An antibody Fv against an SprT-like domain

Our starting design is an antibody Fv that lies across a largely helical face of an SprT-like domain-containing protein from Pseudomonadota.

The target sequence: MAKARKKLDRLRQLHAWMQSRYATPHPTTLRFVRQCADAHGYVEMYRRKLRITLVQTAPSYHLVMILIHEYAHCMAWGHHKVPKPDHGAEWSLAMGEIYRELYEGDGWRQSCEVKW

The starting Fv: VH: QVQLVQSGGEVKKPGASVKVSCKASGYTSKIYDFSWVRQAPGQGLEWMGWIISLIDLDNYEQKFQGRVTMTTDTSTGTAYMELRSLTSDDTAVYYCARIGVDEKTGLFTLAMDVWGQGTTVTVSS VL: DIQLTQSPDSLAVSLGERATINCKSSQSLFFSNFNINYLAWYQQKPGQPPKLLIYWASTRASGVPDRFSGSGSGTDFTLTISSLQAEDVAVYYCQQGYTDPWTFGGGTKVDIK

The predicted pose of the binder on its target:
């Protein structure tokens, strides 16, 4: 109960952090579902926003990776040469930038010290 | 290159606790995620749990739930594992390991790319 | 829980010959979101910690010699040592990180014939 709620809260905070640092062509939203036909998460255009959907019962590592991965797609949205998968140069640069700042930069760590 | 240096071996009596430290040497401004693995004498590898320092979440193998606590100090790059209510079945070498990241993609490898030297814990009456 | 079954339990291979180790998973390790198989291989020599050789089924870790290669997908995976060297005498383990708990295979001891 408390650990499951903590997981969701931390994922929401991570999403909000990325929103504050990385602009996207469309606003992003995050939602949790208990089950999904696709594996553990995805992003879609929904009502003029990019809605990231995560399966809340999935392993925490998968959810962290999917959230970052899908946010990178949101940053690169509309720049696709193929329908899917769209892991081109723009996505790769976005992925690397987010990951490097989270794990190697000070901004997220300092934010966590204040808000956690 | 990053190295993980663990605290020294310990001899414990049944019912006691042990706390093993694991310090990353090298550039210490990075956040590392850790996994702990143990190996009883002559046996294979047994996963104990991981801690995602990035979001301060942990998860443990069911047999250790309630008697293990894993923590990190991100300012020093140090991981800790405390195992309580020791029995002779807990006699093993305890390893900390960093959970790796693929540099090309930024994705977690979900594998352990740097290992500590191991800490021998002996539980005897 | 995902069970990993390694075969053989041990093998002896002449210097310069090929060594092949198999790992079979009780469930698929393929993560469709990223098209990744979360299977890793480790080498462990006596008195030493394990050393990562391969991650994502076939990606060689930094500093690992080219003679080590991994292959397979889904439930069936193989570690190949194309030309066995004296320093390759060790126990080899597969590991899955697809889901919690993470699990290891039982190990395969490789010796020189």
């Amino acid at each position: 109960m408390a650990k499951a709620r903590k997981k969701l809260d931390r994922l929401r905070q991570l999403h909000a952090w990325m929103q504050s640092r990385y602009a996207t062509p469309h606003p992003t939203t995050l939602r949790f579902v208990r089950q999904c036909a696709d594996a553990h998460g995805y992003v879609e255009m929904y009502r003029r926003k990019l809605r990231i959907t995560l399966v809340q019962t999935a392993p925490s590592y998968h959810l962290v990776m999917i959230l970052i991965h899908e946010y990178a797609h949101c940053m690169a949205w509309g720049h696709h040469k193929v329908p899917k998968p769209d892991h081109g140069a723009e996505w790769s640069l976005a992925m690397g930038e987010i990951y490097r700042e989270l794990y190697e930069g000070d901004g997220w760590r300092q934010s966590c010290e204040v808000k956690w | 290159q990053v190295q993980l240096v663990q605290s020294g071996g310990e001899v414990k009596k049944p019912g006691a606790s042990v706390k093993v430290s694991c310090k990353a040497s090298g550039y210490t401004s990075k956040i590392y995620d850790f996994s702990w693995v143990r190996q009883a004498p002559g046996q294979g590898l047994e996963w104990m749990g991981w801690i995602i320092s990035l979001i301060d979440l942990d998860n443990y193998e069911q047999k250790f739930q309630g008697r293990v606590t894993m923590t990190t100090d991100t300012s020093t790059g140090t991981a800790y594992m405390e195992l309580r209510s020791l029995t002779s079945d807990d006699t093993a070498v305890y390893y900390c390991a960093r959970i790796g990241v693929d540099e090309k993609t930024g994705l977690f490898t979900l594998a352990m790319d740097v290992w500590g030297q191991g800490t021998t814990v002996t539980v005897s009456s | 829980d995902i069970q990993l079954t390694q075969s053989p339990d041990s093998l002896a291979v002449s210097l310069g010959e090929r060594a092949t180790i198999n790992c079979k998973s009780s469930q698929s390790l393929f993560f469709s979101n990223f098209n990744i198989n979360y299977l890793a291989w480790y080498q462990q020599k006596p008195g030493q910690p394990p050393k990562l050789l391969i991650y994502w089924a076939s990606t060689r870790a930094s500093g690992v010699p080219d003679r080590f290669s991994g292959s397979g997908s889904g439930t069936d995976f193989t570690l190949t040592i194309s030309s066995l060297q004296a320093e390759d005498v060790a126990v080899y383990y597969c590991q899955q990180g697809y889901t919690d708990p993470w699990t290891f295979g039982g190990g395969t001891k490789v010796d020189i014939k």

Numbering runs sequentially along each chain. Binder residues carry a VH or VL label, and unlabelled residues are the target's. All the structures and effects on binding described here come from computation, with no experiment behind them.

At the outset, CDR-H1 rests against Tyr103 and Glu104. CDR-H2 reaches from Tyr61 to the basic N-terminal helix, where VH Asp56 and VH Asp58 form salt bridges. CDR-H3 covers Tyr61, Met65 and Tyr99, while the VL loops gather around His40, His62 and Ile66. Each round makes replacements in the best design so far, which we call the parent.

1. We begin with VL F31L/Y98V, which ranks about level with the parent. VL Leu31 still touches His40 and His62 but no longer reaches Ile66. VL Val98 keeps the backbone hydrogen bond to His62 and gives up the packing against it. VL Tyr38 now contacts that histidine, perhaps compensating for the smaller side chains. The parent stays.

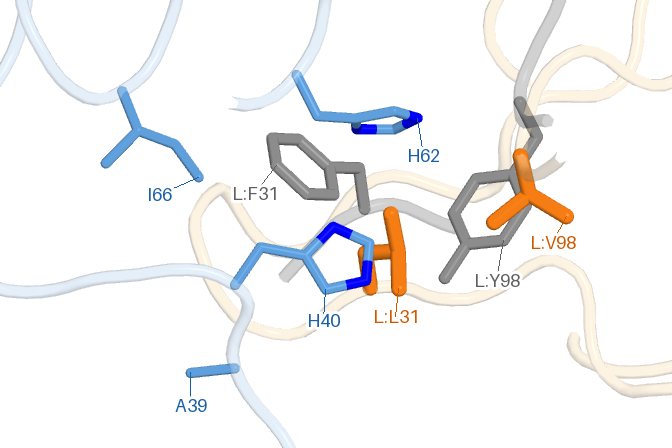
VL F31L/Y98V beside target His40, His62 and Ile66, with old side chains in gray, new ones in orange and target residues in blue. These views use one predicted model apiece and draw its polar contacts as dashes; some don't hold up in repeat predictions, and the text doesn't count them.

2. VH S29L/G106F ranks higher. VH Leu29 trades the serine's backbone hydrogen bond to Arg109 for packing on Tyr103 and Glu104. VH Gly106 only grazed the target, whereas phenylalanine lies against Met95, Gly96 and Tyr99. A helical glycine leaves room on the surface, which a flat ring plausibly fills. VH Lys30 also gains a backbone hydrogen bond with Tyr103 and loses its salt bridge to Glu104. We cannot divide the credit between the replacements, and both enter the new parent.

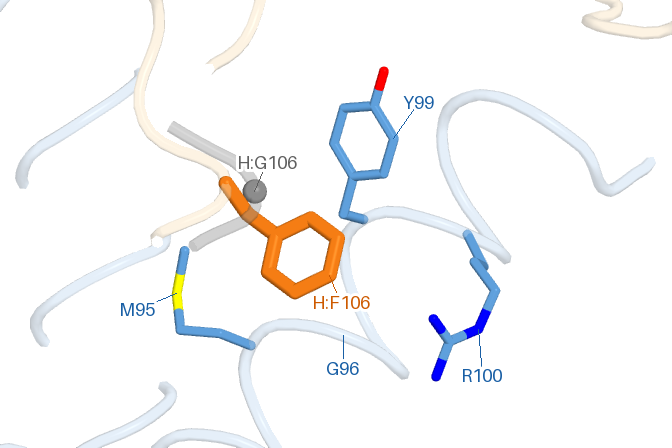
VH G106F with target Met95, Gly96, Tyr99 and Arg100.

3. With VL Y98N, the ranking hardly moves. The tyrosine packed on His62 and bonded to it through the backbone; asparagine offers a hydrogen bond without the packing. As in round 1, the ring seems dispensable while a polar link remains. We keep the tyrosine.

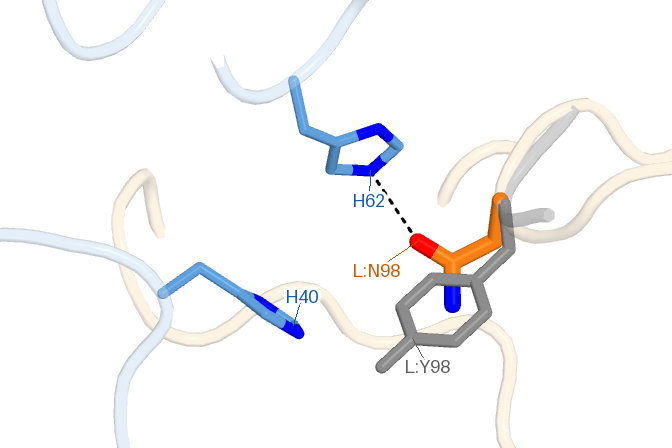
VL Y98N near target His40 and His62.

4. VH D56E is a poorer predicted binder. The aspartate forms salt bridges with Lys6 and Arg10 and touches Trp116, but glutamate retains only the backbone hydrogen bond to Lys6. The charge is identical, so the extra methylene probably carries the carboxylate out of position. Aspartate stays.

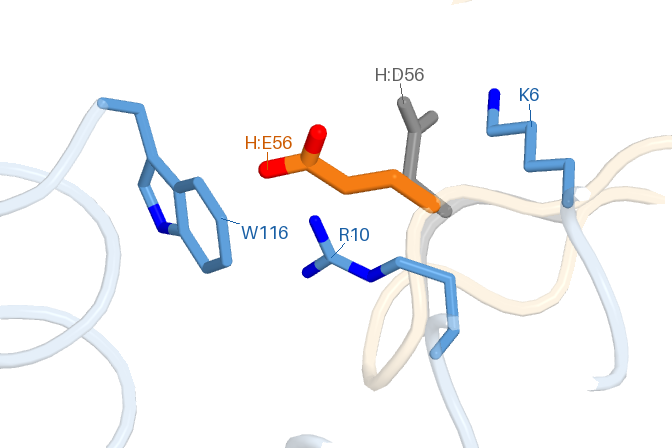
VH D56E with target Lys6, Arg10 and Trp116.

5. VH L54Y scores below the parent. The tyrosine preserves the leucine's contacts with Leu102, Tyr103 and Trp108, and even reaches Leu14. Its neighbours pay, however: VH Ile52 leaves Ser60, VH Ile55 leaves Val64, and VH Lys30 loses its backbone bond with Tyr103. The likely reading is that this hydrophobic site cannot take a different shape without disturbing the surrounding loops. We retain leucine.

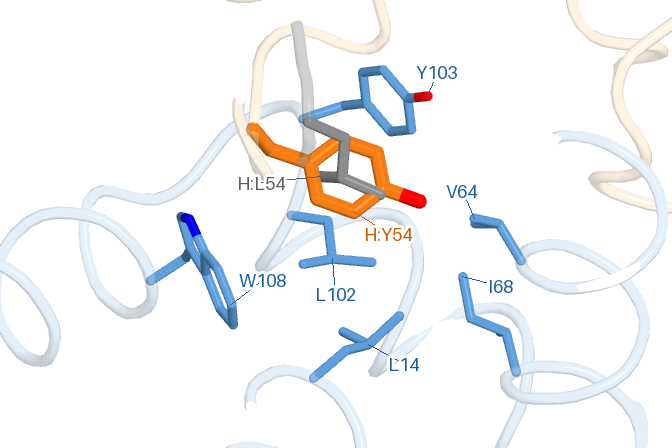
VH L54Y among target Leu14, Leu102, Tyr103 and Trp108.

6. Next comes VH L29S/F106Y, which ties with the parent. Back as serine, VH position 29 only brushes Tyr103 and Glu104. VH Tyr106 covers the same patch as phenylalanine and adds a hydrogen bond to Arg100, while CDR-L3 gains hydrogen bonds to Tyr61. This hints that the ring mattered more than the leucine in round 2, although the new bonds could be masking a loss. Neither replacement is kept.

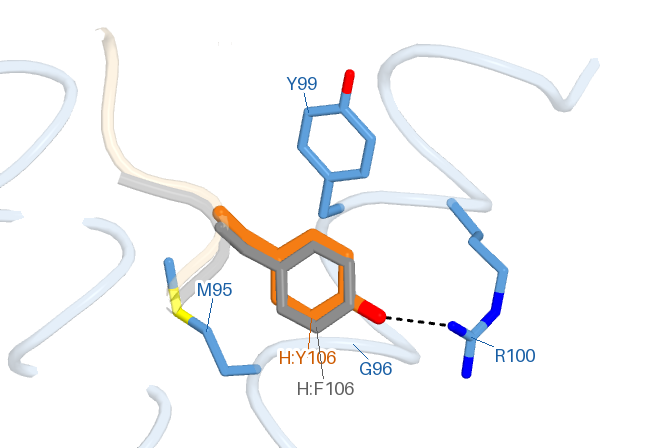
VH F106Y with target Met95, Gly96, Tyr99 and Arg100.

7. VH L110E ranks about the same. The leucine in CDR-H3 packs on Tyr61 and Met65, whereas glutamate makes only glancing contact with Tyr61 and His62. We might expect a penalty for swapping hydrophobic packing for a charge, and the contacts do not explain its absence. The parent is unchanged.

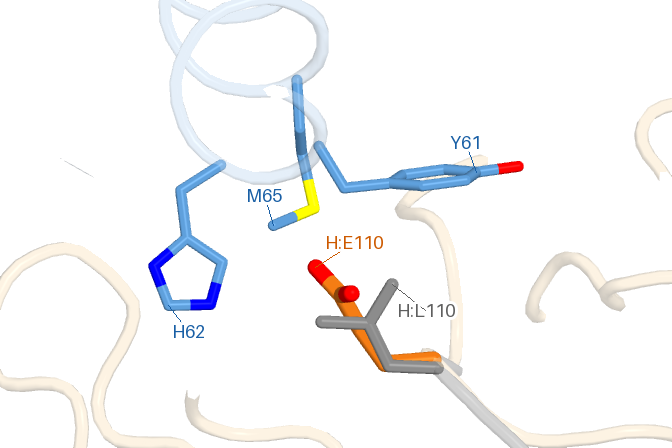
VH L110E near target Tyr61, His62 and Met65.

8. For VH I31L, the predicted binding is essentially unchanged. Both isomers pack on Tyr103 and Arg109, and both make a backbone-to-backbone hydrogen bond with Tyr103. This CDR-H1 position appears indifferent to where the side chain branches, and isoleucine remains.

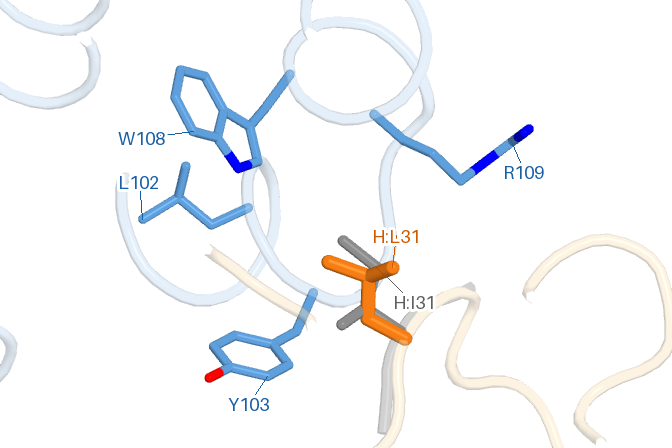
VH I31L beside target Tyr103 and Arg109.

9. VL F31L, now on its own, scores level with the parent. Once again leucine holds His40 and His62 and loses Ile66. VL Asn33 and VL Phe34 also cover Ile66 in the starting design, which may make the ring's extra reach redundant. We keep phenylalanine.

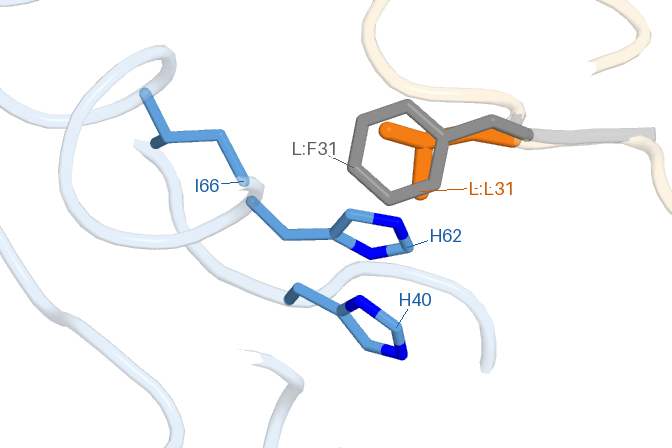
VL F31L with target His40, His62 and Ile66.

10. VH L29P/I52V makes no real difference to the ranking. Proline gives up the packing on Tyr103 and Glu104, and the shorter valine keeps Tyr61 but loses Ser60. Elsewhere, VH Asp33 gains a hydrogen bond to Tyr61, and VH Asp56 loses its salt bridge to Arg10. That bridge alone may therefore not account for round 4, where the one to Lys6 went too. The pair is set aside.

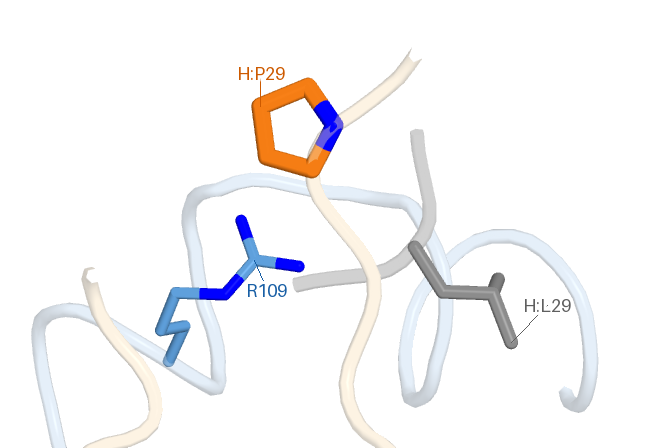
VH L29P near target Arg109, with the old binder laid onto the new pose.

11. VH L54I/T105F ranks worse. VH Ile54 contacts the same residues as leucine did. VH Thr105 skimmed Trp91 and Met95, and phenylalanine there finds no stable partner. As in round 5, VH Lys30 loses its backbone bond with Tyr103 and VH Ile55 leaves Val64. That echo suggests sensitivity to shape at VH position 54, but either replacement could be responsible. Both are dropped.

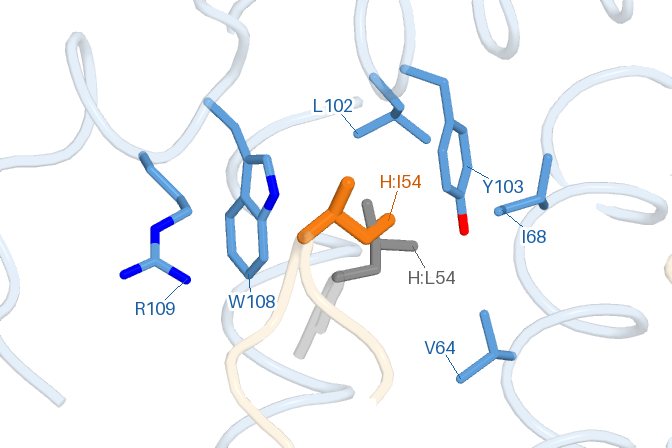
VH L54I among target Val64, Leu102, Tyr103 and Trp108.

12. VH I31V is neither a better nor a poorer predicted binder. Valine still packs on Tyr103 and Arg109, though the backbone hydrogen bond disappears. Together with round 8, this suggests that a modest aliphatic side chain is enough here. The parent stands.

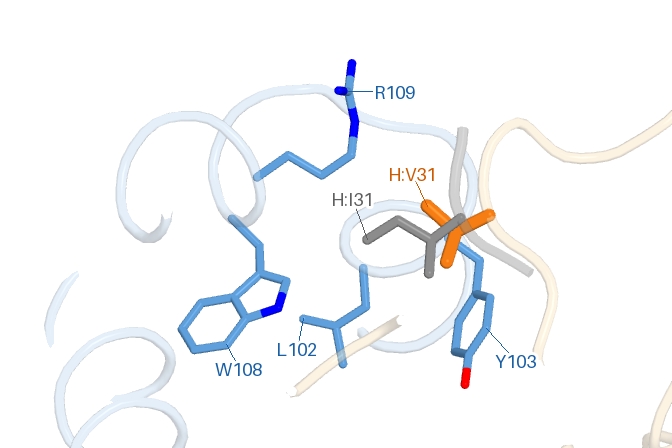
VH I31V beside target Tyr103 and Arg109.

13. VH I52L scores above the parent. Leucine packs on Ser60 and Tyr61 just as isoleucine did, so the visible differences lie elsewhere. New packing joins VH Asp56 to Lys6, VH Leu107 to Met65 and VL Tyr38 to His62. Meanwhile VH Leu54 stops packing on Trp108, VH Asp56 on Trp116 and VH Ile99 on Tyr61. Moving the branch away from the backbone may let CDR-H2 settle more comfortably, though the contacts give no clear cause. This design becomes the parent.

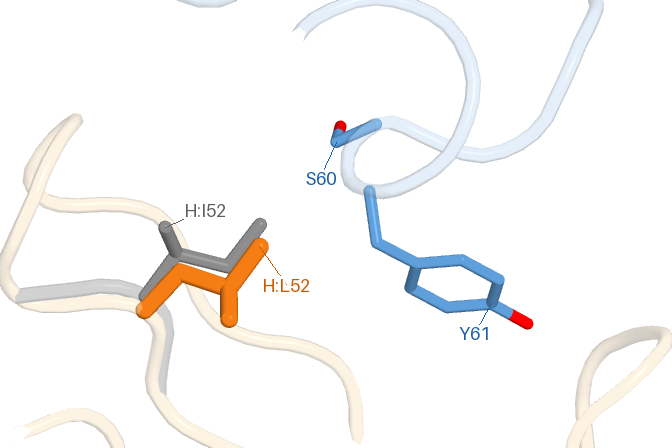
VH I52L against target Ser60 and Tyr61.

14. VH N59E/F106V ranks lower. VH Asn59 scarcely met Lys3, and glutamate instead forms a hydrogen bond to Ser60. VH Val106 keeps Tyr99 but uncovers Met95 and Gly96, and VL Asp100 loses packing and a hydrogen bond at Tyr61. Valine is plausibly too short to span the patch the ring covered, although the glutamate may share the blame. We keep neither.

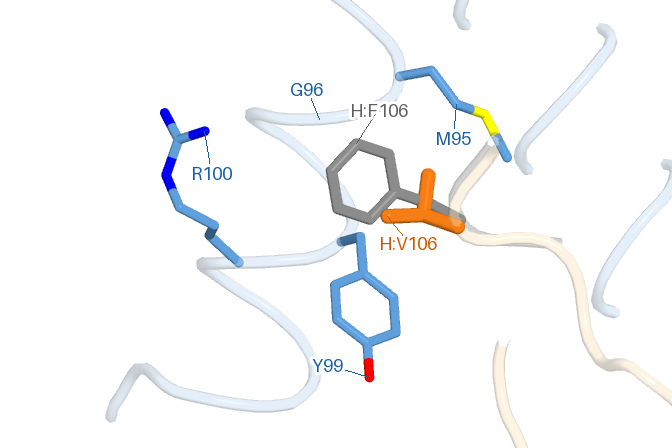
VH F106V with target Met95, Gly96 and Tyr99.

15. With VH Y27F/F106H, the design ranks alongside the parent. VH position 27 has no lasting target contact with either side chain. VH His106 loses Met95 but still lies on Gly96 and Tyr99. Set beside the valine, this suggests that a flat ring over Gly96 is the useful feature, even when it is smaller and more polar. The parent carries on.

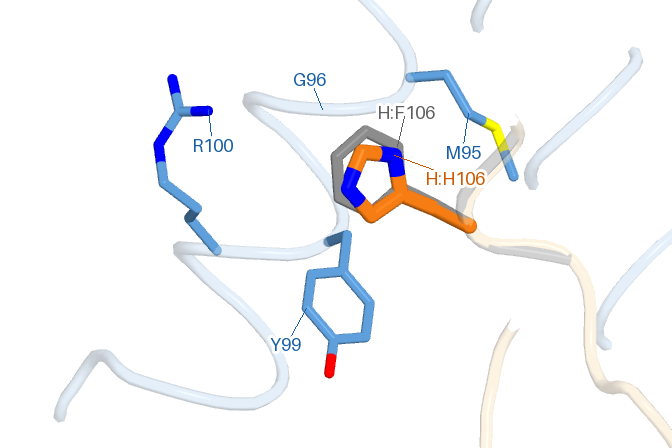
VH F106H with target Met95, Gly96 and Tyr99.

16. VH D33E/VL G97N scores about the same as the parent. VH Glu33 packs on Tyr103 and hydrogen-bonds to it, as the aspartate did. VL Asn97, like the glycine, sits at the fringe of Tyr61 and His62. A longer acid seems acceptable here, in contrast to VH position 56, presumably because it still reaches its partner. Neither replacement is adopted.

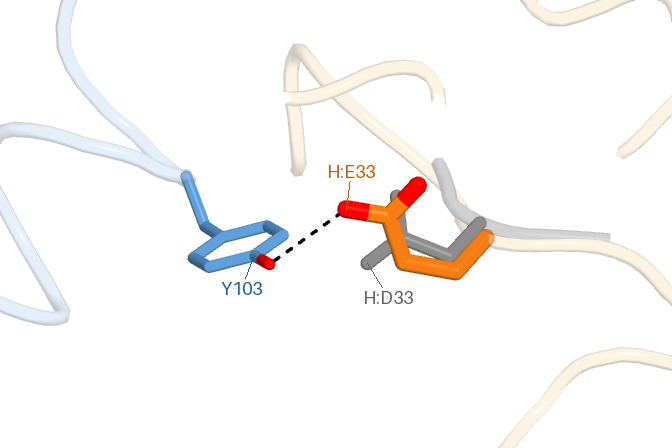
VH D33E beside target Tyr103.

The best design is thus the one from round 13, carrying VH S29L/I52L/G106F. It ranks far above the start, and its interface is predicted with confidence.

Its sequence: VH: QVQLVQSGGEVKKPGASVKVSCKASGYTLKIYDFSWVRQAPGQGLEWMGWILSLIDLDNYEQKFQGRVTMTTDTSTGTAYMELRSLTSDDTAVYYCARIGVDEKTFLFTLAMDVWGQGTTVTVSS VL: DIQLTQSPDSLAVSLGERATINCKSSQSLFFSNFNINYLAWYQQKPGQPPKLLIYWASTRASGVPDRFSGSGSGTDFTLTISSLQAEDVAVYYCQQGYTDPWTFGGGTKVDIK

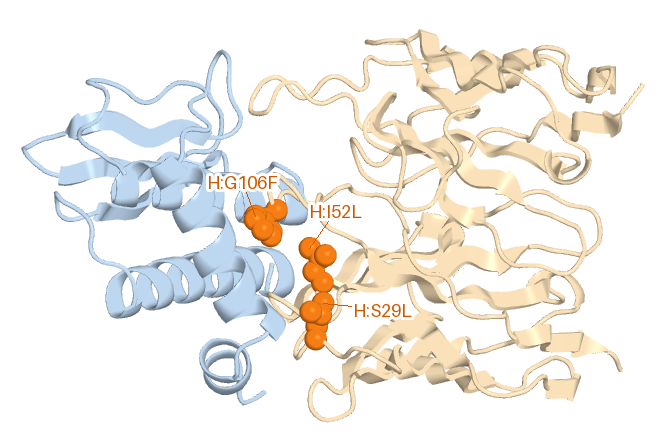
The whole final complex, with the target in pale blue, the binder in pale orange and side chains that differ from the start as orange spheres.

So what does this target want? The predictions favor an aromatic ring at VH position 106, lying over Gly96 and Tyr99, with leucine at VH position 52 against Ser60 and Tyr61. They favor leucine again at VH position 54, beside Leu102 and Tyr103, and the short aspartate at VH position 56, facing Lys6 and Arg10. Around Tyr103, an aliphatic side chain at VH position 31 and an acid at VH position 33 serve well. VH Trp50, VH Asp58, VH Phe108, VL Phe34 and VL Trp102 also carry the modelled interface, but were never varied.

There appears to be more freedom at VH positions 29 and 110 and VL positions 31 and 98. The replacements to avoid are glutamate at VH position 56 and tyrosine at VH position 54. Isoleucine at VH position 54 and valine at VH position 106 are also suspect, though each was tried only as part of a pair. Throughout, the predictions favor side chains that fit their own patch while leaving their neighbours well seated.